# A nanobody on the strands and loops of a WGR domain protein

The surface covered by this nanobody was a patch of strands and adjoining loops on a WGR domain-containing protein from Bacteroidota. It offered valine side chains, exposed backbone, asparagine amides and an acidic edge. Both the structures and the changes in binding described here came from calculation, and none was observed in an experiment.

Target sequence, possibly a single domain of the protein: MDRYRINFVCNKLPDQKTGLSGFKVGENYEGRAFNGLFEINAKWGSGNESKLISKSLFDEYFELVQENQYVKNSA

Starting nanobody: QVQLQESGGGLVQAGDSLRLSCAASGRTSSTRYMGWFRQAPGKEREFVAGIFVRNGNTHYADFVKGRFTISRDNVKNTVYLQMNSLKPEDTAVYYCAAARESRGINETEGIDYWGQGTQVTVSS

Residues are numbered sequentially along each chain, not by an antibody scheme. At the start, the binder's CDR1 reached target E63 and L64 through R32. CDR2 lay over target V9, N11 and V25 and extended to D59, F62 and E63, while CDR3 met target V9, G26, N28 and V65. Each design carried one binder mutation and was compared with the parent sequence, the best design up to that point.

## The surface from E63 to V9

E101->L, in CDR3, was predicted to improve binding. The glutamate had only grazed target L64, V65 and Q66, whereas the leucine rested against target E63 and formed a main-chain hydrogen bond with Q66. Binder I105 gained a similar bond to target G26, although S102 and G104 lost theirs to target N28, and S102 left V9. Removing a negative charge beside an acidic stretch probably let the loop settle closer. L101 entered the parent sequence.

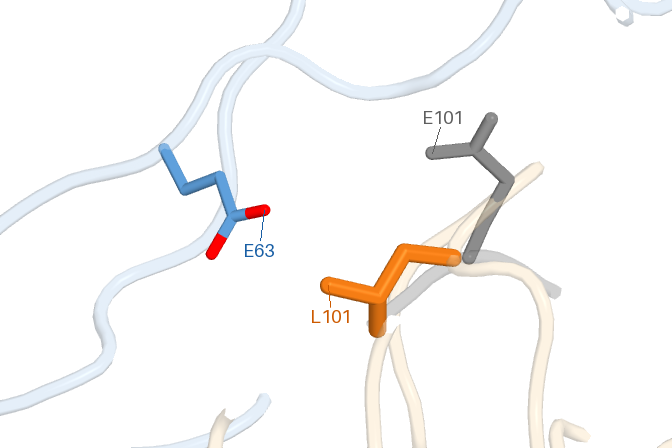
E101->L beside target E63, with the old side chain in gray, the new one in orange and target residues in blue. Only one of the repeated predictions is pictured each time, with dashes for its possible hydrogen bonds; the description keeps to bonds found in a majority of the models.

F52->L, in CDR2, ranked far lower. The phenylalanine had lain across target V9, N11 and V25, and with leucine the calculation could not place the binder reliably. Leucine is also hydrophobic, so the breadth and flatness of the ring were probably what suited this spot. F52 stayed.

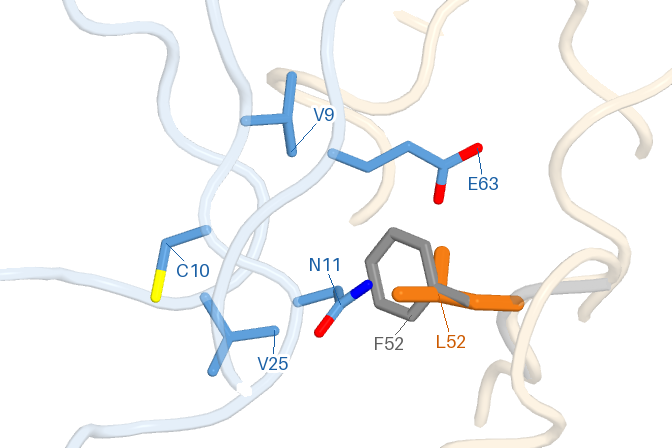
F52->L laid onto the parent's pose, near target V9, N11 and V25.

## CDR3 against G26

I105->M was strongly disfavored by the calculation. The isoleucine had pressed against target G26 and hydrogen-bonded to it, backbone to backbone. Methionine kept only a faint contact there, and binder F52 lost its hold on target V25. A glycine leaves its backbone open to close approach, which a long, flexible side chain may have been poor at exploiting.

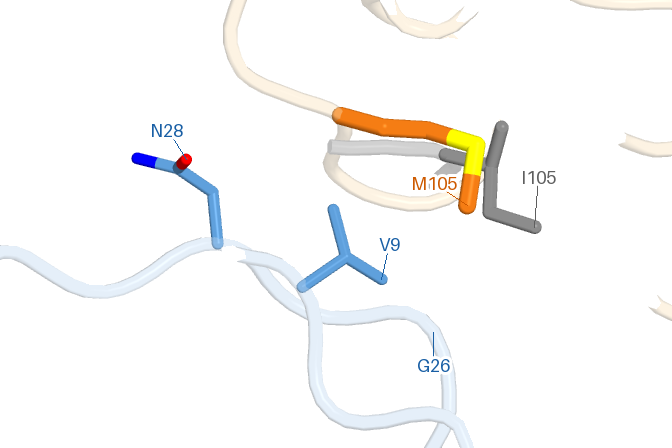
I105->M among target V9, G26 and N28.

With I105->V, the modelled interaction got stronger. Valine preserved the packing and the main-chain bond at target G26, while binder N57 gave up a hydrogen bond to the side chain of target N11. No new contact accounted for the gain. Valine and isoleucine both branch at the beta carbon and favor an extended backbone, unlike methionine, so a compact branched residue appeared to fit best. V105 was carried forward.

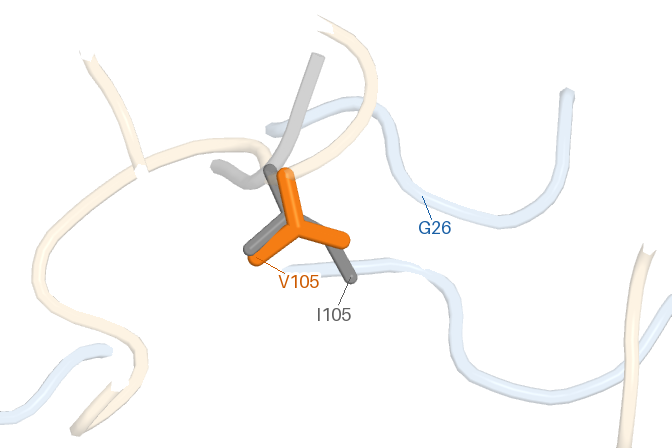
I105->V next to target G26.

N106->G was predicted to destabilize the complex severely. The asparagine had hydrogen-bonded to the backbone of target V25 and leaned on G26, and no dependable binding arrangement emerged without it. Glycine removed the side chain and added flexibility, either of which could have loosened this part of CDR3.

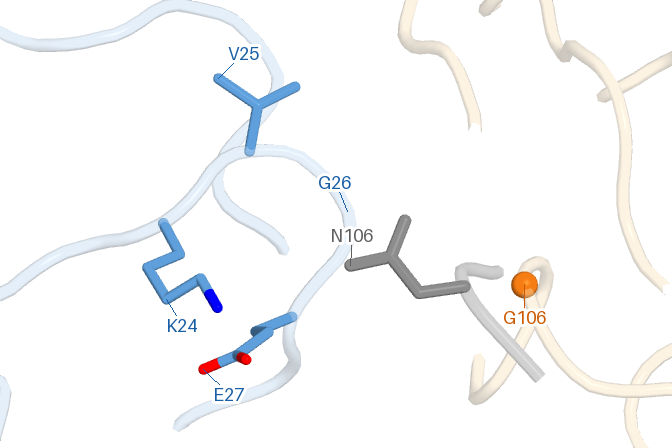
N106->G beside target K24, V25, G26 and E27.

## The acidic edge and the N11 loop

R54->Y, in CDR2, ranked much lower. The arginine had formed a salt bridge with target D59, bonded to the backbone of D59 and F62, and lain against D59 and E63. Tyrosine merely brushed E63, and the binder moved. Its L101 lost the contacts with target E63 and Q66, and new ones elsewhere, including L101 with target E67, did not compensate. A rigid, neutral ring seemed a poor match for this acidic edge.

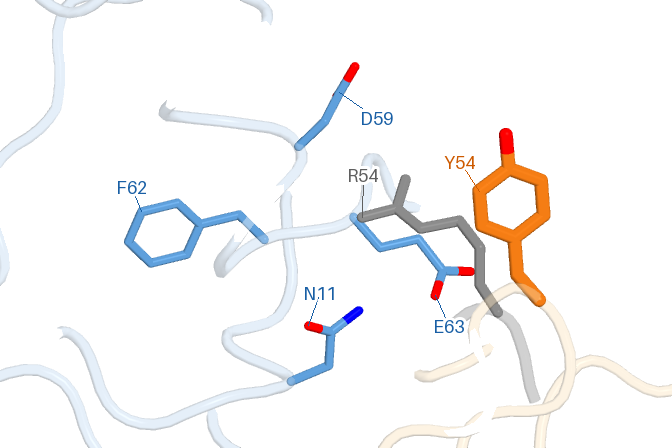
R54->Y near target D59, F62 and E63.

R32->H, in CDR1, was predicted to impair binding. In this parent the arginine only skimmed target E63 and Q66. Histidine made firmer contact with Q66, and binder N57 regained its bond to target N11, so the contacts did not explain the decline. One possibility is that arginine's charge helped near the target's glutamates even without a steady salt bridge.

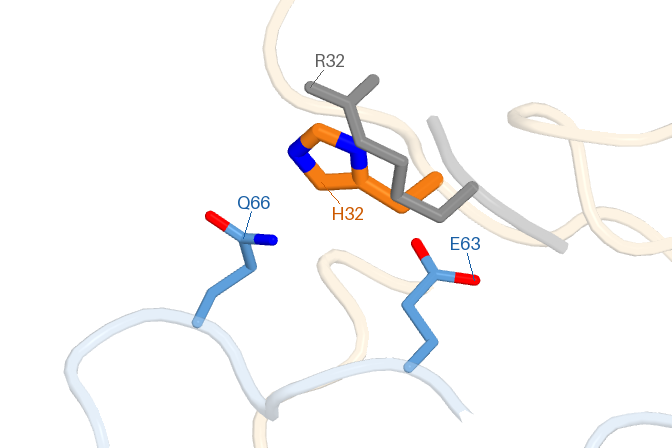
R32->H near target E63 and Q66.

The calculation heavily disfavored N57->I, in CDR2. The asparagine had sat against target N11 and K12 and hydrogen-bonded to the N11 backbone. With isoleucine, the model found no convincing way to seat the binder. A branched hydrocarbon cannot replace an amide's hydrogen bonds and may have left this polar loop without a partner.

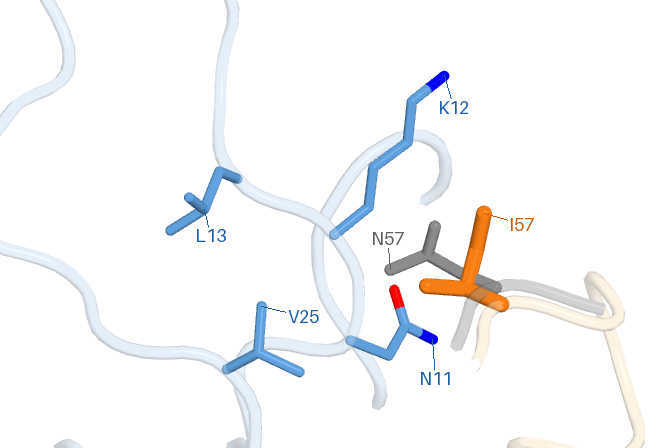
N57->I beside target N11, K12 and L13.

## Around V25 and D59

N106->Y made the modelled interaction weaker. Tyrosine kept a hydrogen bond to the backbone of target V25 and widened the contact from G26 to the whole stretch from K24 to E27. Binder N55 also gained a bond to the backbone of target N11. The extra contact brought no benefit, for reasons that were not evident. Taken with the glycine result, this suggested that position 106 preferred a modest polar side chain, and N106 was retained.

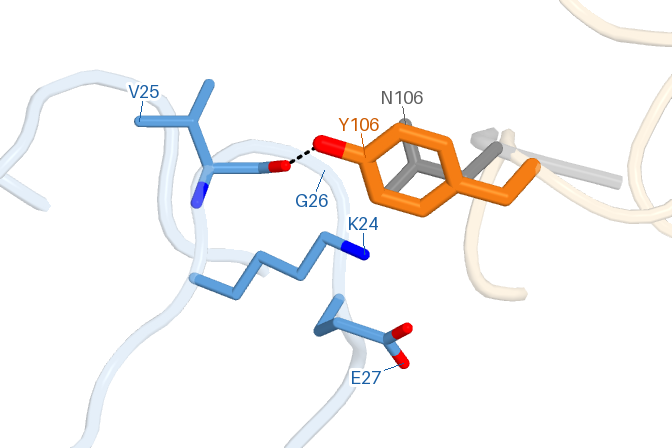
N106->Y along target K24, V25, G26 and E27.

F52->L, now made in the parent carrying V105, was predicted to impair binding severely. Once again, giving up the ring's contacts with target V9, N11 and V25 left the binder without a well-defined position. The repeat supported the inference that this patch needed a broad aromatic face.

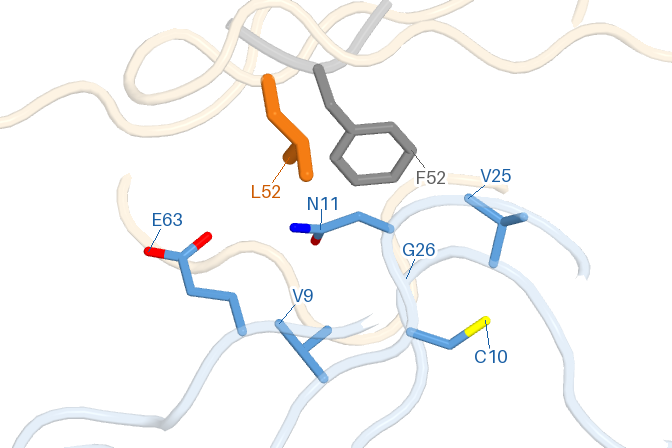
F52->L in the V105 background, near target V9, N11 and V25.

R54->K left predicted binding essentially unchanged. Lysine stayed against target E63 but made neither the salt bridge to D59 nor the bonds to the backbone of D59 and F62. Those particular links therefore looked dispensable. What lysine shared with arginine, and tyrosine lacked, was a positive charge on a flexible chain, and this was probably the useful feature. The parent kept R54.

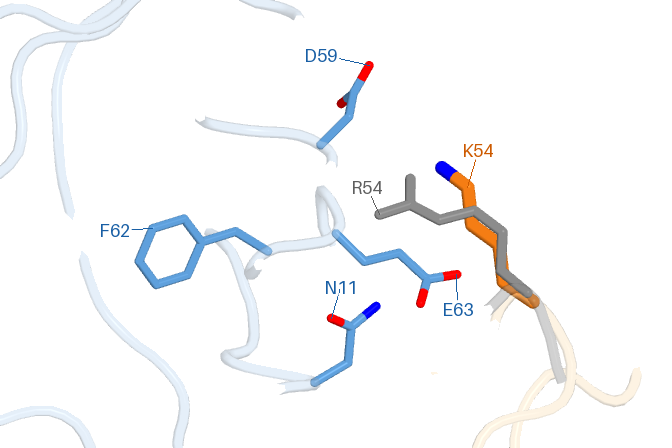
R54->K near target D59, F62 and E63.

## CDR3 between V9, N28 and V65

S102->I was predicted to destabilize the complex greatly. The serine had made only glancing contact with target V65 and Q66. Isoleucine reached target V9 and bonded to N28 through its backbone, and binder R32 gained a bond to the backbone of target V65. However, binder L101 lost its contacts with target E63 and Q66, and V105 no longer rested on target G26. The bulky residue seemed to win its own contacts at its neighbors' expense.

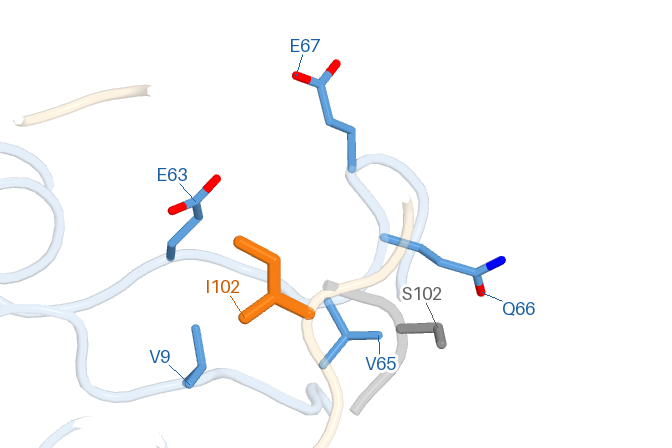
S102->I among target V9, E63, V65 and Q66.

S102->G ranked about level with the parent. Like serine, glycine hardly met target V65 and Q66, and no other contacts changed. The serine hydroxyl apparently contributed little, and the mutation was not adopted.

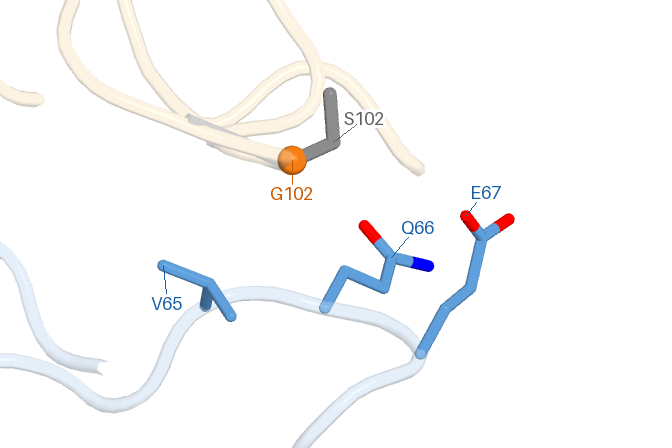
S102->G near target V65, Q66 and E67.

With G104->L, the modelled interaction became far weaker. In this parent the glycine backbone was hydrogen-bonded to target N28, and the leucine variant yielded no trustworthy complex. Glycine can approach closely and adopt backbone angles that are difficult for other residues, so leucine may have crowded the target or distorted the loop.

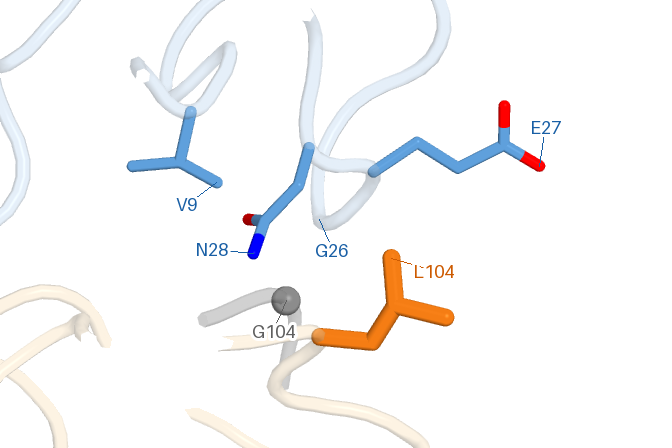
G104->L near target V9, G26, E27 and N28.

T108->P was disfavored by the calculation. Neither residue made lasting contact with the target, yet the binder repositioned. Main-chain bonds from binder L101 to target Q66 and from V105 to target G26 disappeared, as did the L101 contact with E63. Gains at target V9, N11 and V65 did not make up for them. Proline probably acted indirectly, by reshaping CDR3.

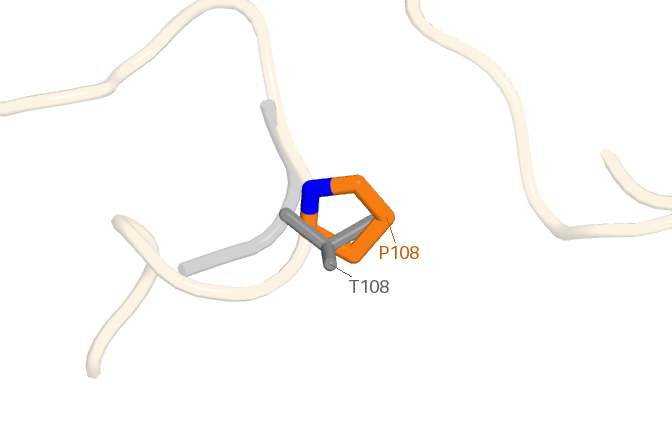
T108->P, with no target residue close enough to be drawn.

S102->P was predicted to stabilize the complex. Where serine had skimmed the surface, proline nestled against target V9, E63 and V65 and bonded through its backbone to N28. The binder shifted, giving R32 a bond to the backbone of target V65, R54 a salt bridge with target E67, and N57 a bond to the side chain of target N11. In exchange, binder R54 and L101 left target E63, and N57 left K12.

Isoleucine had also reached target V9 and N28, so those contacts alone could not explain the gain. Proline's compact ring probably filled the space with less disturbance while steadying the loop, which serine and glycine could not do. P102 joined the parent sequence.

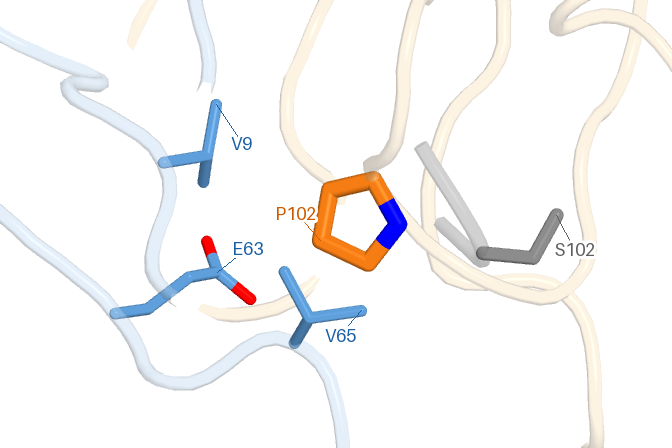
S102->P against target V9, E63 and V65, with the old binder laid onto the new pose.

G104->N ranked lower. In place of glycine's bond to target N28, asparagine bonded to the backbones of G26 and N28. Binder V105 also gained a main-chain bond to target G26, and R32 and R54 leaned on target E63. But the links from binder P102 to target N28, R32 to V65 and R54 to E67 were lost. As with leucine, a side chain here appeared to disturb a fit that suited glycine.

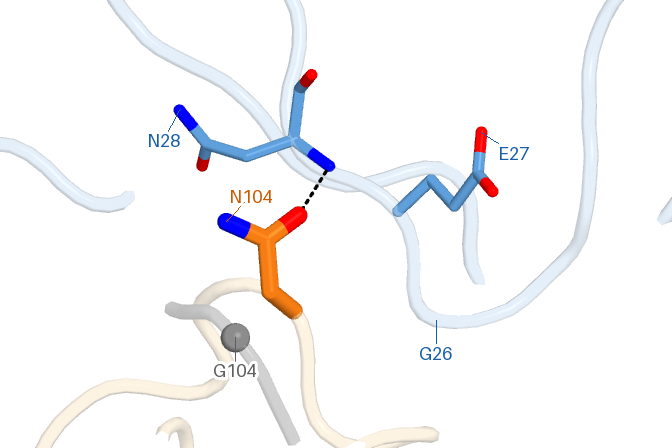
G104->N beside target G26, E27 and N28.

## The V65 flank

R103->Y was predicted to impair binding sharply. The arginine had lain against target V65, and with tyrosine the binder's placement became uncertain. That contact said little about the cause, though the lost positive charge or the stiffer, wider side chain could have been responsible.

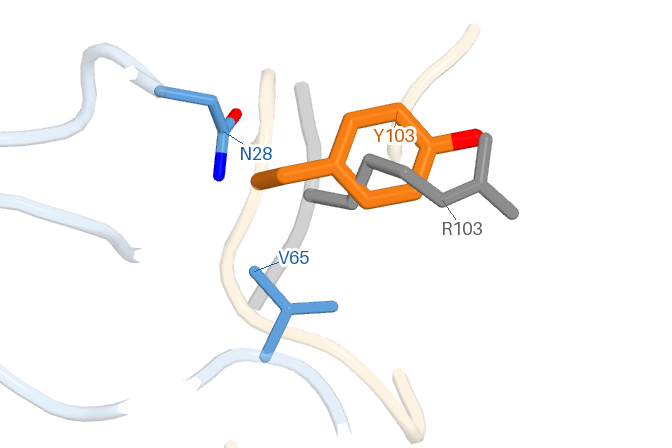
R103->Y laid onto the parent's pose, near target N28 and V65.

R32->V ranked far below the parent. By this stage the arginine formed a salt bridge with target E63 and hydrogen-bonded to the backbone of L64 and V65. Valine's side chain could do neither, and no reliable complex was obtained. Together with the histidine result, this pointed to a need for both reach and positive charge, and R32 remained.

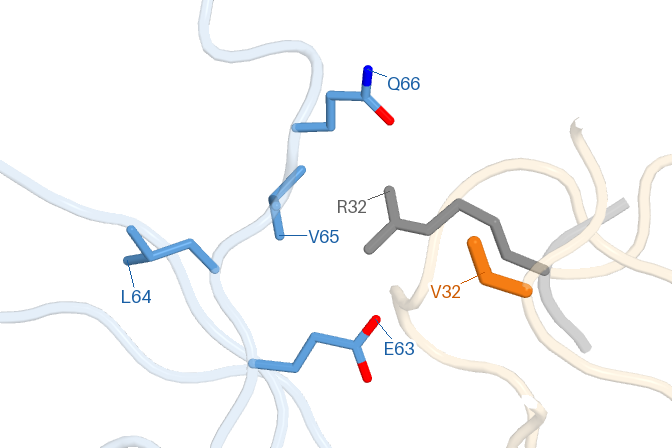
R32->V near target E63, L64, V65 and Q66.

## The interface as a whole

The best design combined E101->L + S102->P + I105->V, all in CDR3. It ranked far higher than the starting nanobody, although its interface was predicted with only moderate confidence.

Final nanobody: QVQLQESGGGLVQAGDSLRLSCAASGRTSSTRYMGWFRQAPGKEREFVAGIFVRNGNTHYADFVKGRFTISRDNVKNTVYLQMNSLKPEDTAVYYCAAARLPRGVNETEGIDYWGQGTQVTVSS

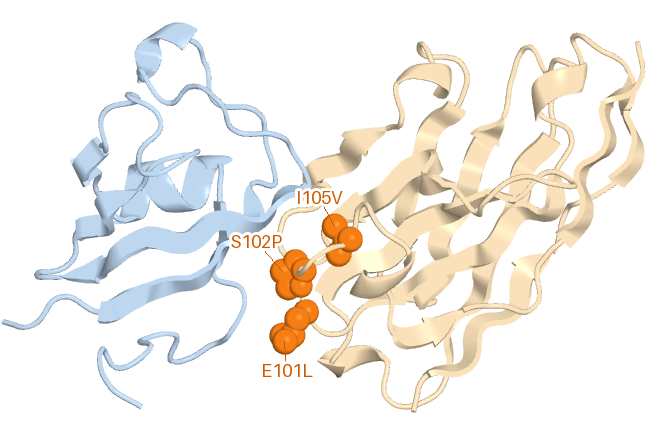
The final complex, with the target in pale blue, the binder in pale orange and the side chains that differ from the start as orange spheres.

Outside CDR3, the predictions favored an aromatic ring at binder position 52 over target V9 and N11, and a hydrogen-bonding amide at 57 against N11. Along the target's acidic edge they favored long, positive side chains: arginine at 32 for E63 and the neighboring backbone, and arginine at 54, where lysine did about as well in the parent tested.

Within CDR3, they favored leucine over glutamate at 101, proline at 102 between target V9 and V65, and arginine at 103 against V65. Next came glycine at 104 by target N28, a small beta-branched residue at 105 on G26, and asparagine at 106 for the V25 backbone.

The changes to avoid, by the same predictions, were neutral replacements for these arginines, loss of the ring at 52 or the amides at 57 and 106, added bulk at 104, isoleucine at 102, methionine at 105 and proline at 108. Additional contacts often accompanied weaker predicted binding, and this surface appeared to reward a compact, well-shaped CDR3 more than larger side chains.